Engineer: The target is a glutathione S-transferase from Oligoflexia.

Target sequence: MKFYFSTATCSTACHIALEELGLEYTPIEVSWKRDQNVAELNKVNPLGAVPVLITKQGKTLTQNAAILEYLADQNPTAKLLAEKDSFERNQTMSWVAFVASDLQKAFSPFFQSKEMADTESAQNQIKEFAAKKIHSLLDYIEQNLVGKDYIIGNHFTIADAYLFTILGWTKWVKISIVGHKNITSYMKRVFERPAVQNVLKKENLTDYLP

Starting binder: MSSSDEDLSPEELAQLDRYEALIDSDDDGDFEVIEKYFDLVKKILKNSKNRGSSRVKRADRHYRQFLRFFL

Co-folded model of the target and the binder:
Amino acid sequence: MKFYFSTATCSTACHIALEELGLEYTPIEVSWKRDQNVAELNKVNPLGAVPVLITKQGKTLTQNAAILEYLADQNPTAKLLAEKDSFERNQTMSWVAFVASDLQKAFSPFFQSKEMADTESAQNQIKEFAAKKIHSLLDYIEQNLVGKDYIIGNHFTIADAYLFTILGWTKWVKISIVGHKNITSYMKRVFERPAVQNVLKKENLTDYLP
Amino acid sequence: MSSSDEDLSPEELAQLDRYEALIDSDDDGDFEVIEKYFDLVKKILKNSKNRGSSRVKRADRHYRQFLRFFL
């Protein structure tokens, strides 16, 4: 399998899943800074987004959530996703969708404010609104972590690979999580997993904890 | 060397050199440096005389690729 990724993007979630699952893969780093593999990425995904997975059969799969589900099913014994027909599987995919469509998208104004408004004042107002939205989503996550080691319960799933990755973006946009004790403990717990440590080293993200 | 780069002011060239060096020495995830770099590129692009610069075109391409990573 070929795996296209870029450091500190949502693709880090799929990189974590690959390592947690012990799957064989060829990592292809895409770097806008170094013009590395950008043209190759754009050929396999015209949206120019990461991650992209090329299966052993040569099929292209895009979208972080879909790739996470596909990867988990390549080694079910690792139990990163519950069996088909289980309700736990639906709950896990519900959290994956929440991270993809609510949490990750709430950060877009920090990255895209220059496309949204022409003045620095208007750009800052948009970022302030985004920060309020992110804080409300953090409150929701905080409550859902009460009494749990991981977002689904007592074991790590693909939902945690994605949630951990996007929660780390709070550091990059300077949103504090200090007041969220359950999130803080959760981030340390996921960070300390051997497979997560391996990915963070490979992506030069060893200072990922907010 | 692109002849279009000669249309940039010495100040614009010095600022581009500085930010490109910071980005190249890089710690990934310092969005403050990246944001300021792209602010400079957008300011330069608003000056129509600089739209032909190969260096500024490359920086604009980088900005658009950066945005696609955070869709």

All structures here are computed rather than measured, as is every verdict on whether a mutation strengthens, weakens or maintains binding.

What happens when the binder takes Phe31Tyr, Ser53Asp and Gln65Asn?

Analyst: That variant scores above the starting design and becomes the reference. In helix 2, Tyr31 keeps the contacts with the target's Phe111 and Trp172, and its hydroxyl allows a hydrogen bond to the Phe110 backbone. In helix 4, the shorter Asn65 still touches the target's Trp32 and Val38 but loses a hydrogen bond to the Gly48 backbone. Loop position 53 has no lasting contact either way. Tyr31's new bond may help, though no mutation is isolated.

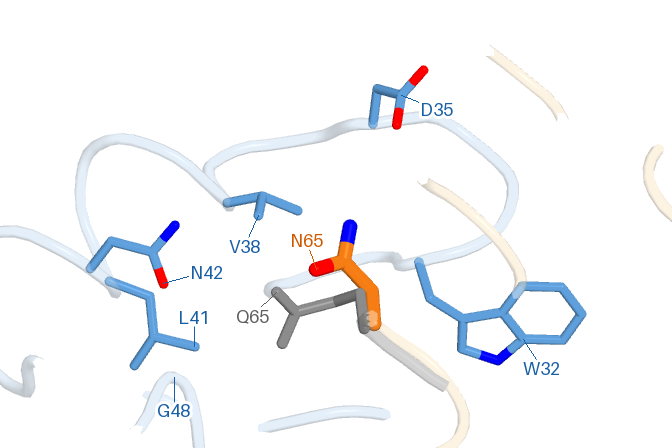
Gln65Asn near the target's Trp32, Val38 and Gly48, with the old side chain gray, the new one orange and target residues blue. The close-ups each come from a single predicted structure, whose polar contacts are dashed; a bond that most other predictions lack is treated as absent in the text.

Engineer: What about Ile34Ser with Asp39Ser, both in helix 2?

Analyst: The pair scores far below the reference, with no reliable placement on the target. In the reference, Ile34 rests against the target's Trp32, and Asp39 forms a salt bridge with its Lys114. Small, polar serine would cover tryptophan poorly, which may be the costlier change.

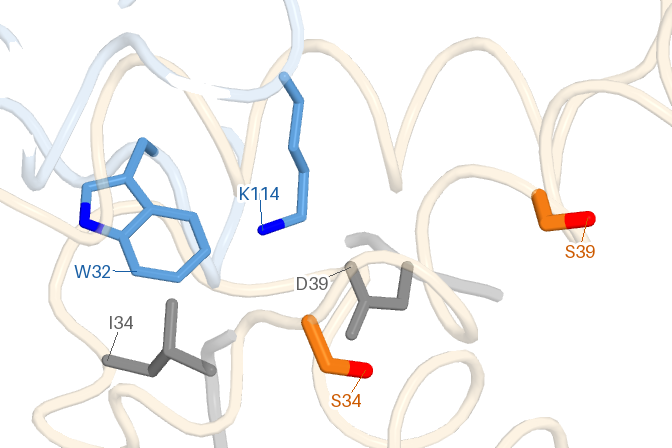
Ile34Ser and Asp39Ser, overlaid on the reference pose, with the target's Trp32 and Lys114.

Engineer: And Lys42Asn with Leu71Trp?

Analyst: Predicted binding is about level, so the reference stays. Asn42, in helix 2, still touches the target's Lys114 but gives up the salt bridge to Glu115. At the binder's tail, Trp71 keeps a backbone hydrogen bond to the target's Gln104 and adds one to Lys105. Both mutations may matter little, or they may cancel.

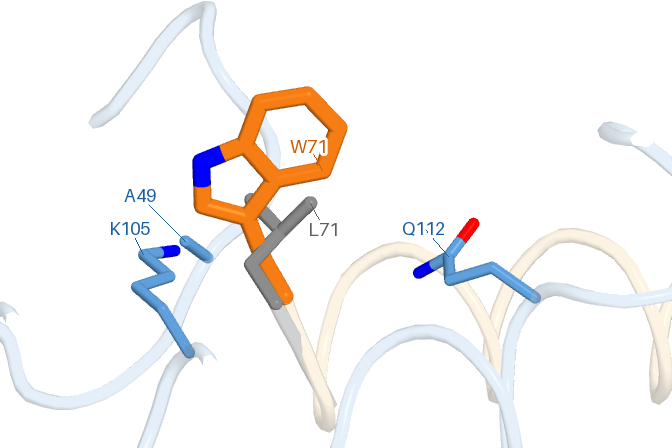
Leu71Trp beside the target's Ala49, Lys105 and Gln112.

Engineer: How do Asp39Tyr, Arg58Asn and Phe66Arg fare?

Analyst: They make a much poorer predicted binder, whose position is uncertain. Phe66, in helix 4, normally contacts the target's Trp32 and Phe111, and arginine would put a charge among those rings. Tyr39 brings bulk where aspartate paired with the target's Lys114. Arg58 only grazes the target's Asp35, so I suspect the other two more.

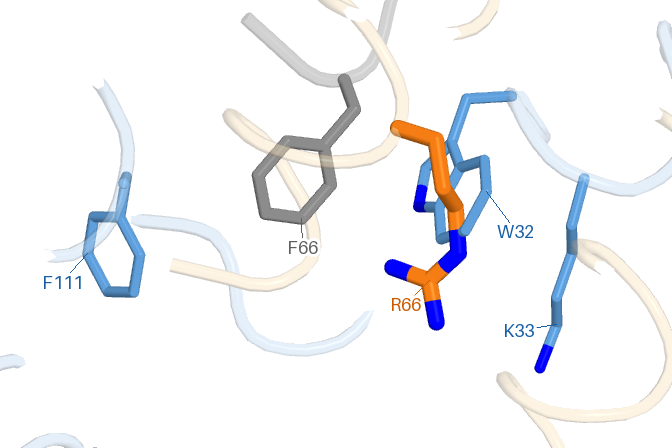
Phe66Arg, overlaid on the reference pose, with the target's Trp32, Lys33 and Phe111.

Engineer: Suppose we take Arg68Lys and Phe70Trp.

Analyst: That scores well below the reference and yields no trustworthy complex. Arg68, in helix 4, lies against the target's Gly48. Phe70, in the tail, nestles among the target's Ala8, Thr9, Phe111, Trp169 and Trp172. Both mutations preserve the general chemistry, but tryptophan may be too large for that enclosed spot.

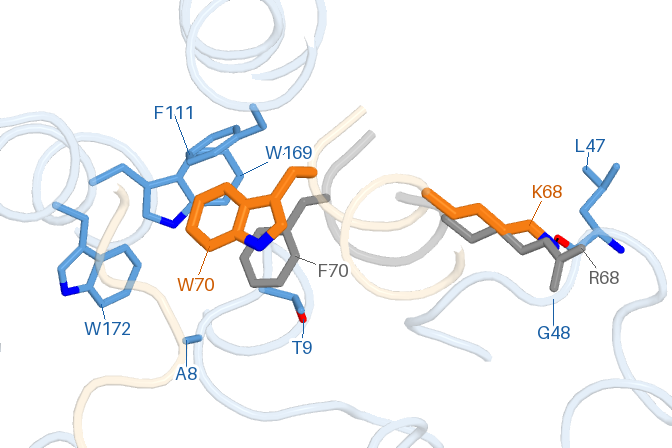
Phe70Trp and Arg68Lys with the target's Thr9, Gly48, Phe111, Trp169 and Trp172.

Engineer: What do Ile23Thr, Arg61Phe and Phe69Leu give?

Analyst: A far poorer predicted binder, with no dependable pose. Ile23, in helix 1, covers the target's Trp32 and Lys33, and threonine offers less nonpolar surface. In helix 4, Phe61 cannot replace arginine's salt bridge to the target's Asp35. Leucine stays hydrophobic where Phe69 meets the target's Ser6, Val30, Trp32, Leu41 and Val50, so the first two changes seem likelier causes.

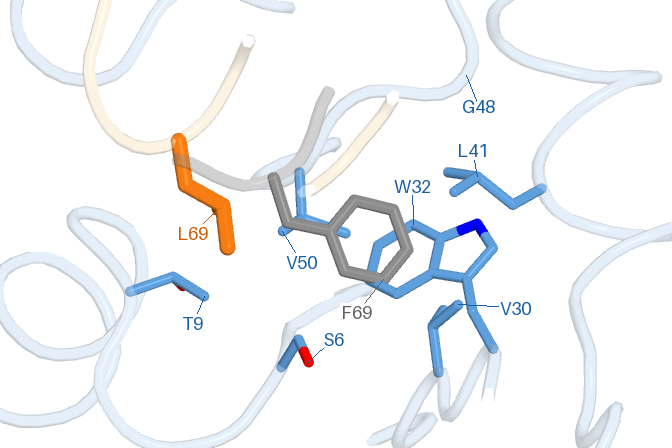
Phe69Leu among the target's Ser6, Val30, Trp32, Leu41 and Val50.

Engineer: How about Tyr31Arg with Phe69Met?

Analyst: This variant falls far below the reference in score, and its docking is unresolved. Methionine keeps position 69 nonpolar. Arginine, however, replaces the ring that sits against the target's Phe111 and Trp172 with a flexible, charged chain, plausibly the greater disruption.

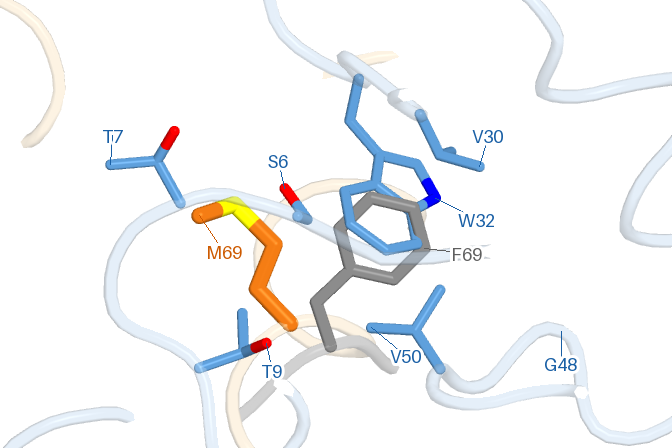
Phe69Met among the target's Ser6, Val30, Trp32 and Val50.

Engineer: And Glu35Arg with Tyr63Phe?

Analyst: It is a much poorer predicted binder that never settles convincingly on the target. The binder's Glu35, in helix 2, forms salt bridges with the target's Lys114 and Lys127, so arginine could turn attraction into repulsion. In helix 4, Phe63 lacks the hydroxyl that bonds to the target's Glu115. Either loss could contribute.

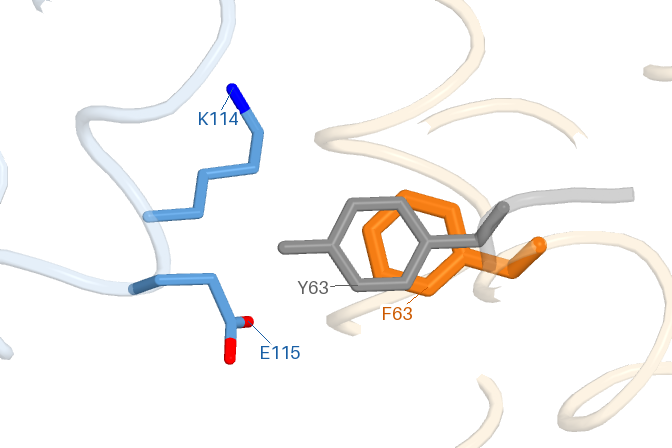
Tyr63Phe, overlaid on the reference pose, with the target's Lys114 and Glu115.

Engineer: What if Glu35Arg comes with Ile34Leu and Arg61Phe?

Analyst: The score lands far below the reference, without a credible binding arrangement. Leucine changes the shape presented to the target's Trp32. The other two mutations remove charge pairs, with the target's Lys114 and Lys127 on one side and its Asp35 on the other. That suggests an electrostatic cost, but does not clear Leu34.

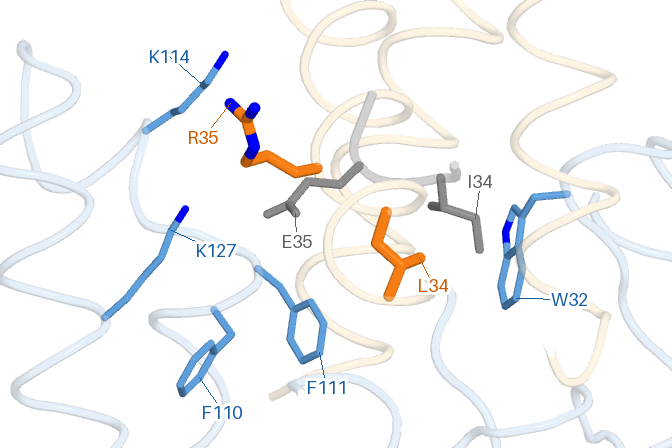
Glu35Arg and Ile34Leu with the target's Trp32, Lys114 and Lys127.

Engineer: Where do His62Thr, Asn65Tyr and Leu67Ile, all in helix 4, leave us?

Analyst: With a far poorer predicted binder and no reliable pose. His62 touches the target's Trp32 and Lys33 and hydrogen-bonds to its Asp35, which threonine may not reach. Tyr65 could crowd the target's Trp32 and Val38. Leu67 lies along the target's Gln112 and Glu115, and isoleucine, branched near the backbone, suits a helix less well. These effects cannot be separated.

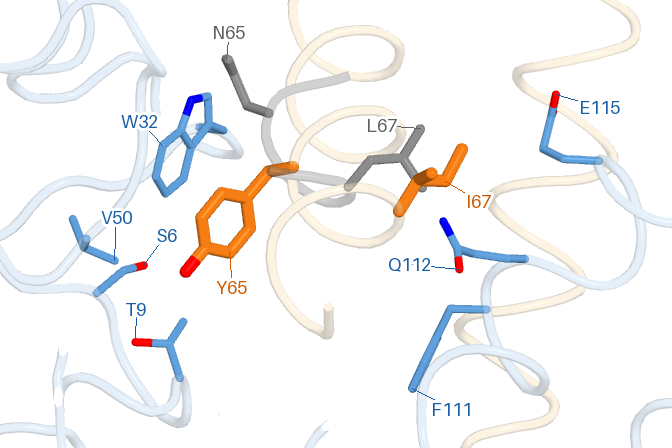
Asn65Tyr and Leu67Ile with the target's Trp32, Phe111, Gln112 and Glu115.

Engineer: What is the result for Tyr31Val plus Phe66Leu?

Analyst: It scores a long way below the reference, leaving the complex uncertain. Both residues stay hydrophobic but shrink, and two rings contacting the target's Phe111 disappear, along with Tyr31's bond to the Phe110 backbone. I infer that this aromatic patch needs broad, flat partners at one or both positions.

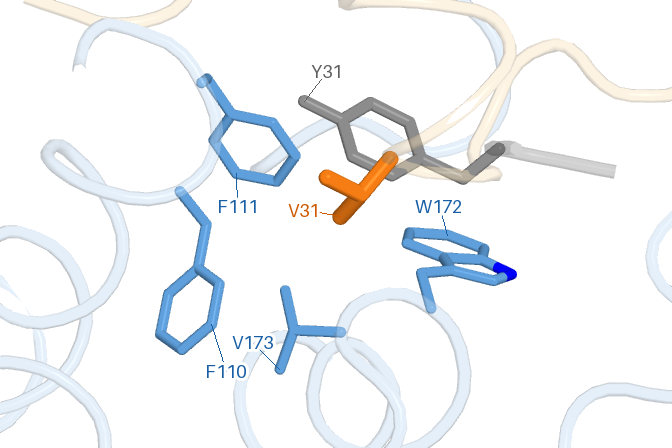
Tyr31Val beside the target's Phe110, Phe111, Trp172 and Val173.

Engineer: And Asp39Tyr with Arg61His?

Analyst: That is a much poorer predicted binder, and its placement is doubtful. Histidine is shorter than arginine and mostly neutral, so it is a weak substitute opposite the target's Asp35. Tyrosine may also be too bulky beside the target's Lys114.

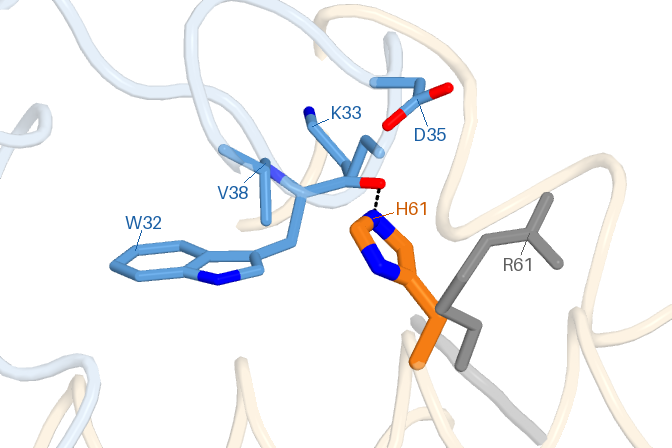
Arg61His near the target's Trp32, Lys33, Asp35 and Val38.

Engineer: How does Tyr31Arg do alongside Glu35Tyr?

Analyst: The combination scores far below the reference, with no convincing fit. Position 31 loses its ring against the target's Phe111 and Trp172, and position 35 its charge for Lys114 and Lys127. Glu35 has now been both reversed and neutralized, hinting that the acid matters, although other mutations always accompany it.

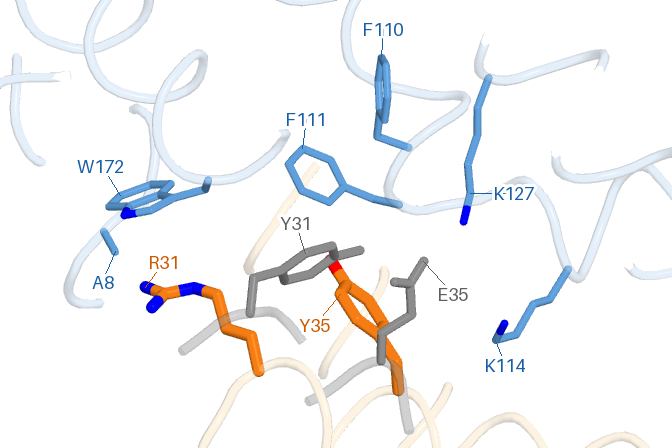
Tyr31Arg and Glu35Tyr with the target's Phe111, Lys114, Lys127 and Trp172.

Engineer: And Tyr31Arg with Leu67Phe?

Analyst: A far poorer predicted binder results, lacking a dependable pose. Phenylalanine adds bulk where Leu67 touches the target's Gln112 and Glu115 and makes a backbone hydrogen bond to Gln112. Still, every variant carrying Arg31 drops sharply, which points toward the arginine.

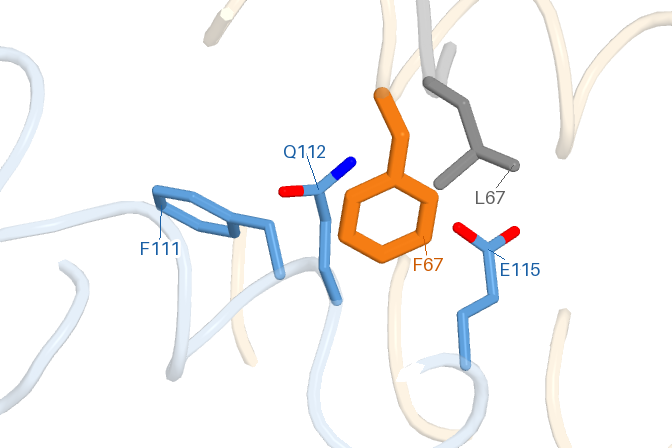
Leu67Phe beside the target's Phe111, Gln112 and Glu115.

Engineer: What about Asp39Ser with Phe69Leu?

Analyst: This one scores above the reference and replaces it. Ser39 hydrogen-bonds to the target's Lys114 in place of the salt bridge. Leu69 retains the target's Ser6, Val30, Trp32 and Val50, losing Leu41. Elsewhere, the binder's Gly29 gains a backbone hydrogen bond to the target's Trp172. Tyr31 shifts from the target's Phe111 to Phe110 and bonds to Lys127, while Phe70 loses the target's Ala8 and Trp169.

These mixed changes don't clearly explain the gain. They do suggest that the earlier drops involving these two mutations owed more to Ile34Ser, and to Ile23Thr or Arg61Phe.

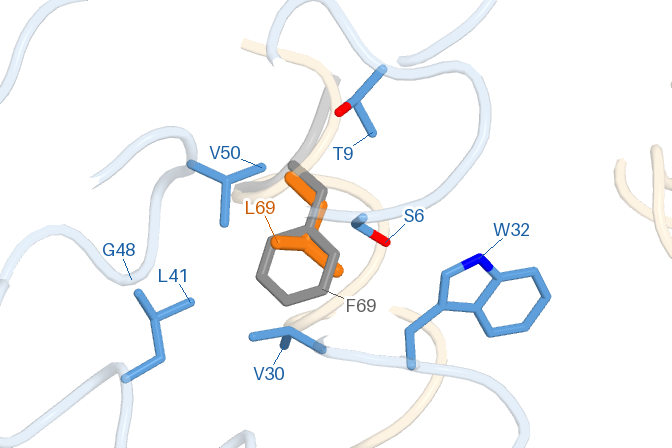
Phe69Leu with the target's Ser6, Val30, Trp32, Leu41 and Val50.

Engineer: What do Asp24Glu and Asp28Met do?

Analyst: They give a better predicted binder, and both are kept. In the reference, loop residue Asp28 has no persistent target contact, whereas Met28 reaches the target's Ala8, Trp172 and Leu205. Position 24, in helix 1, merely brushes the target, at Lys33 before and Arg34 after. The binder's His62 also gains hydrogen bonds to the backbone of the target's Trp32 and Lys33. Methionine filling a nonpolar patch is the likeliest explanation, though it is not isolated.

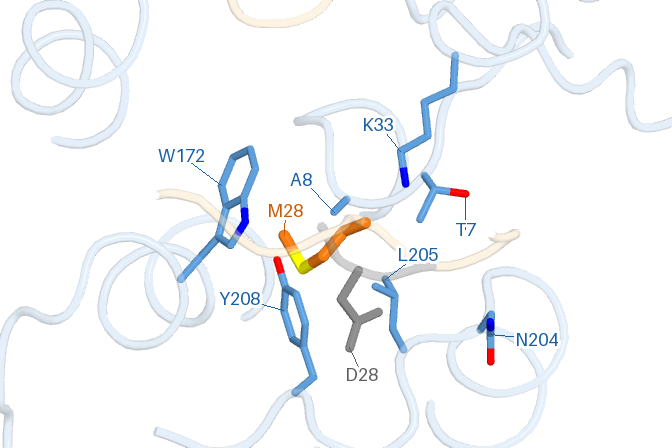
Asp28Met with the target's Ala8, Trp172 and Leu205.

Engineer: Which design is best overall?

Analyst: That last variant, which scores far above the start and has a confidently predicted interface. It carries Asp24Glu, Asp28Met, Phe31Tyr, Asp39Ser, Ser53Asp, Gln65Asn and Phe69Leu.

Final binder: MSSSDEDLSPEELAQLDRYEALIESDDMGDYEVIEKYFSLVKKILKNSKNRGDSRVKRADRHYRNFLRLFL

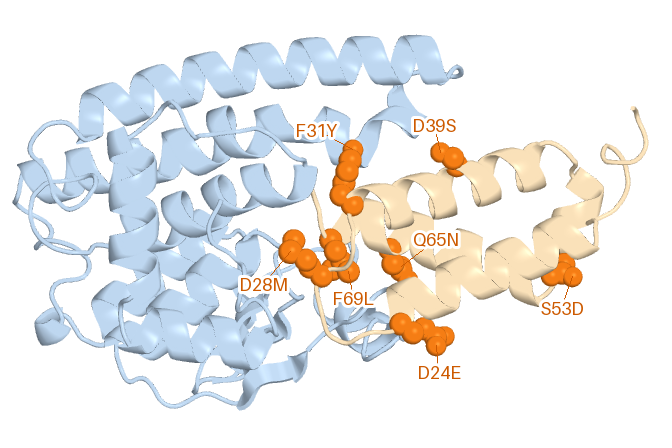
The whole final complex, with the target pale blue, the binder pale orange and side chains that differ from the start as orange spheres.

Engineer: So what does this target want from a binder?

Analyst: The predictions favor covering two hydrophobic regions. The binder's Ile23, Ile34, Phe38, Phe66 and Leu69 surround the target's Trp32. Rings at binder positions 31, 66 and 70 meet the patch formed by the target's Phe110, Phe111 and Trp172, with Met28 extending the coverage.

Around these, they favor matched polar partners: the binder's Glu35 for the target's Lys114 and Lys127, Arg61 for the target's Asp35, Tyr63 for its Glu115, and His62 for the backbone near its Trp32. Serine serves at position 39 and leucine at 69, while 42 and 71 appear tolerant.

They disfavor arginine or smaller aliphatic residues at 31 and 66, small polar residues at 23 and 34, extra bulk at 39, 65 and 70, and losing the charges at 35 and 61. Every variant combines mutations, so each of these preferences remains an inference.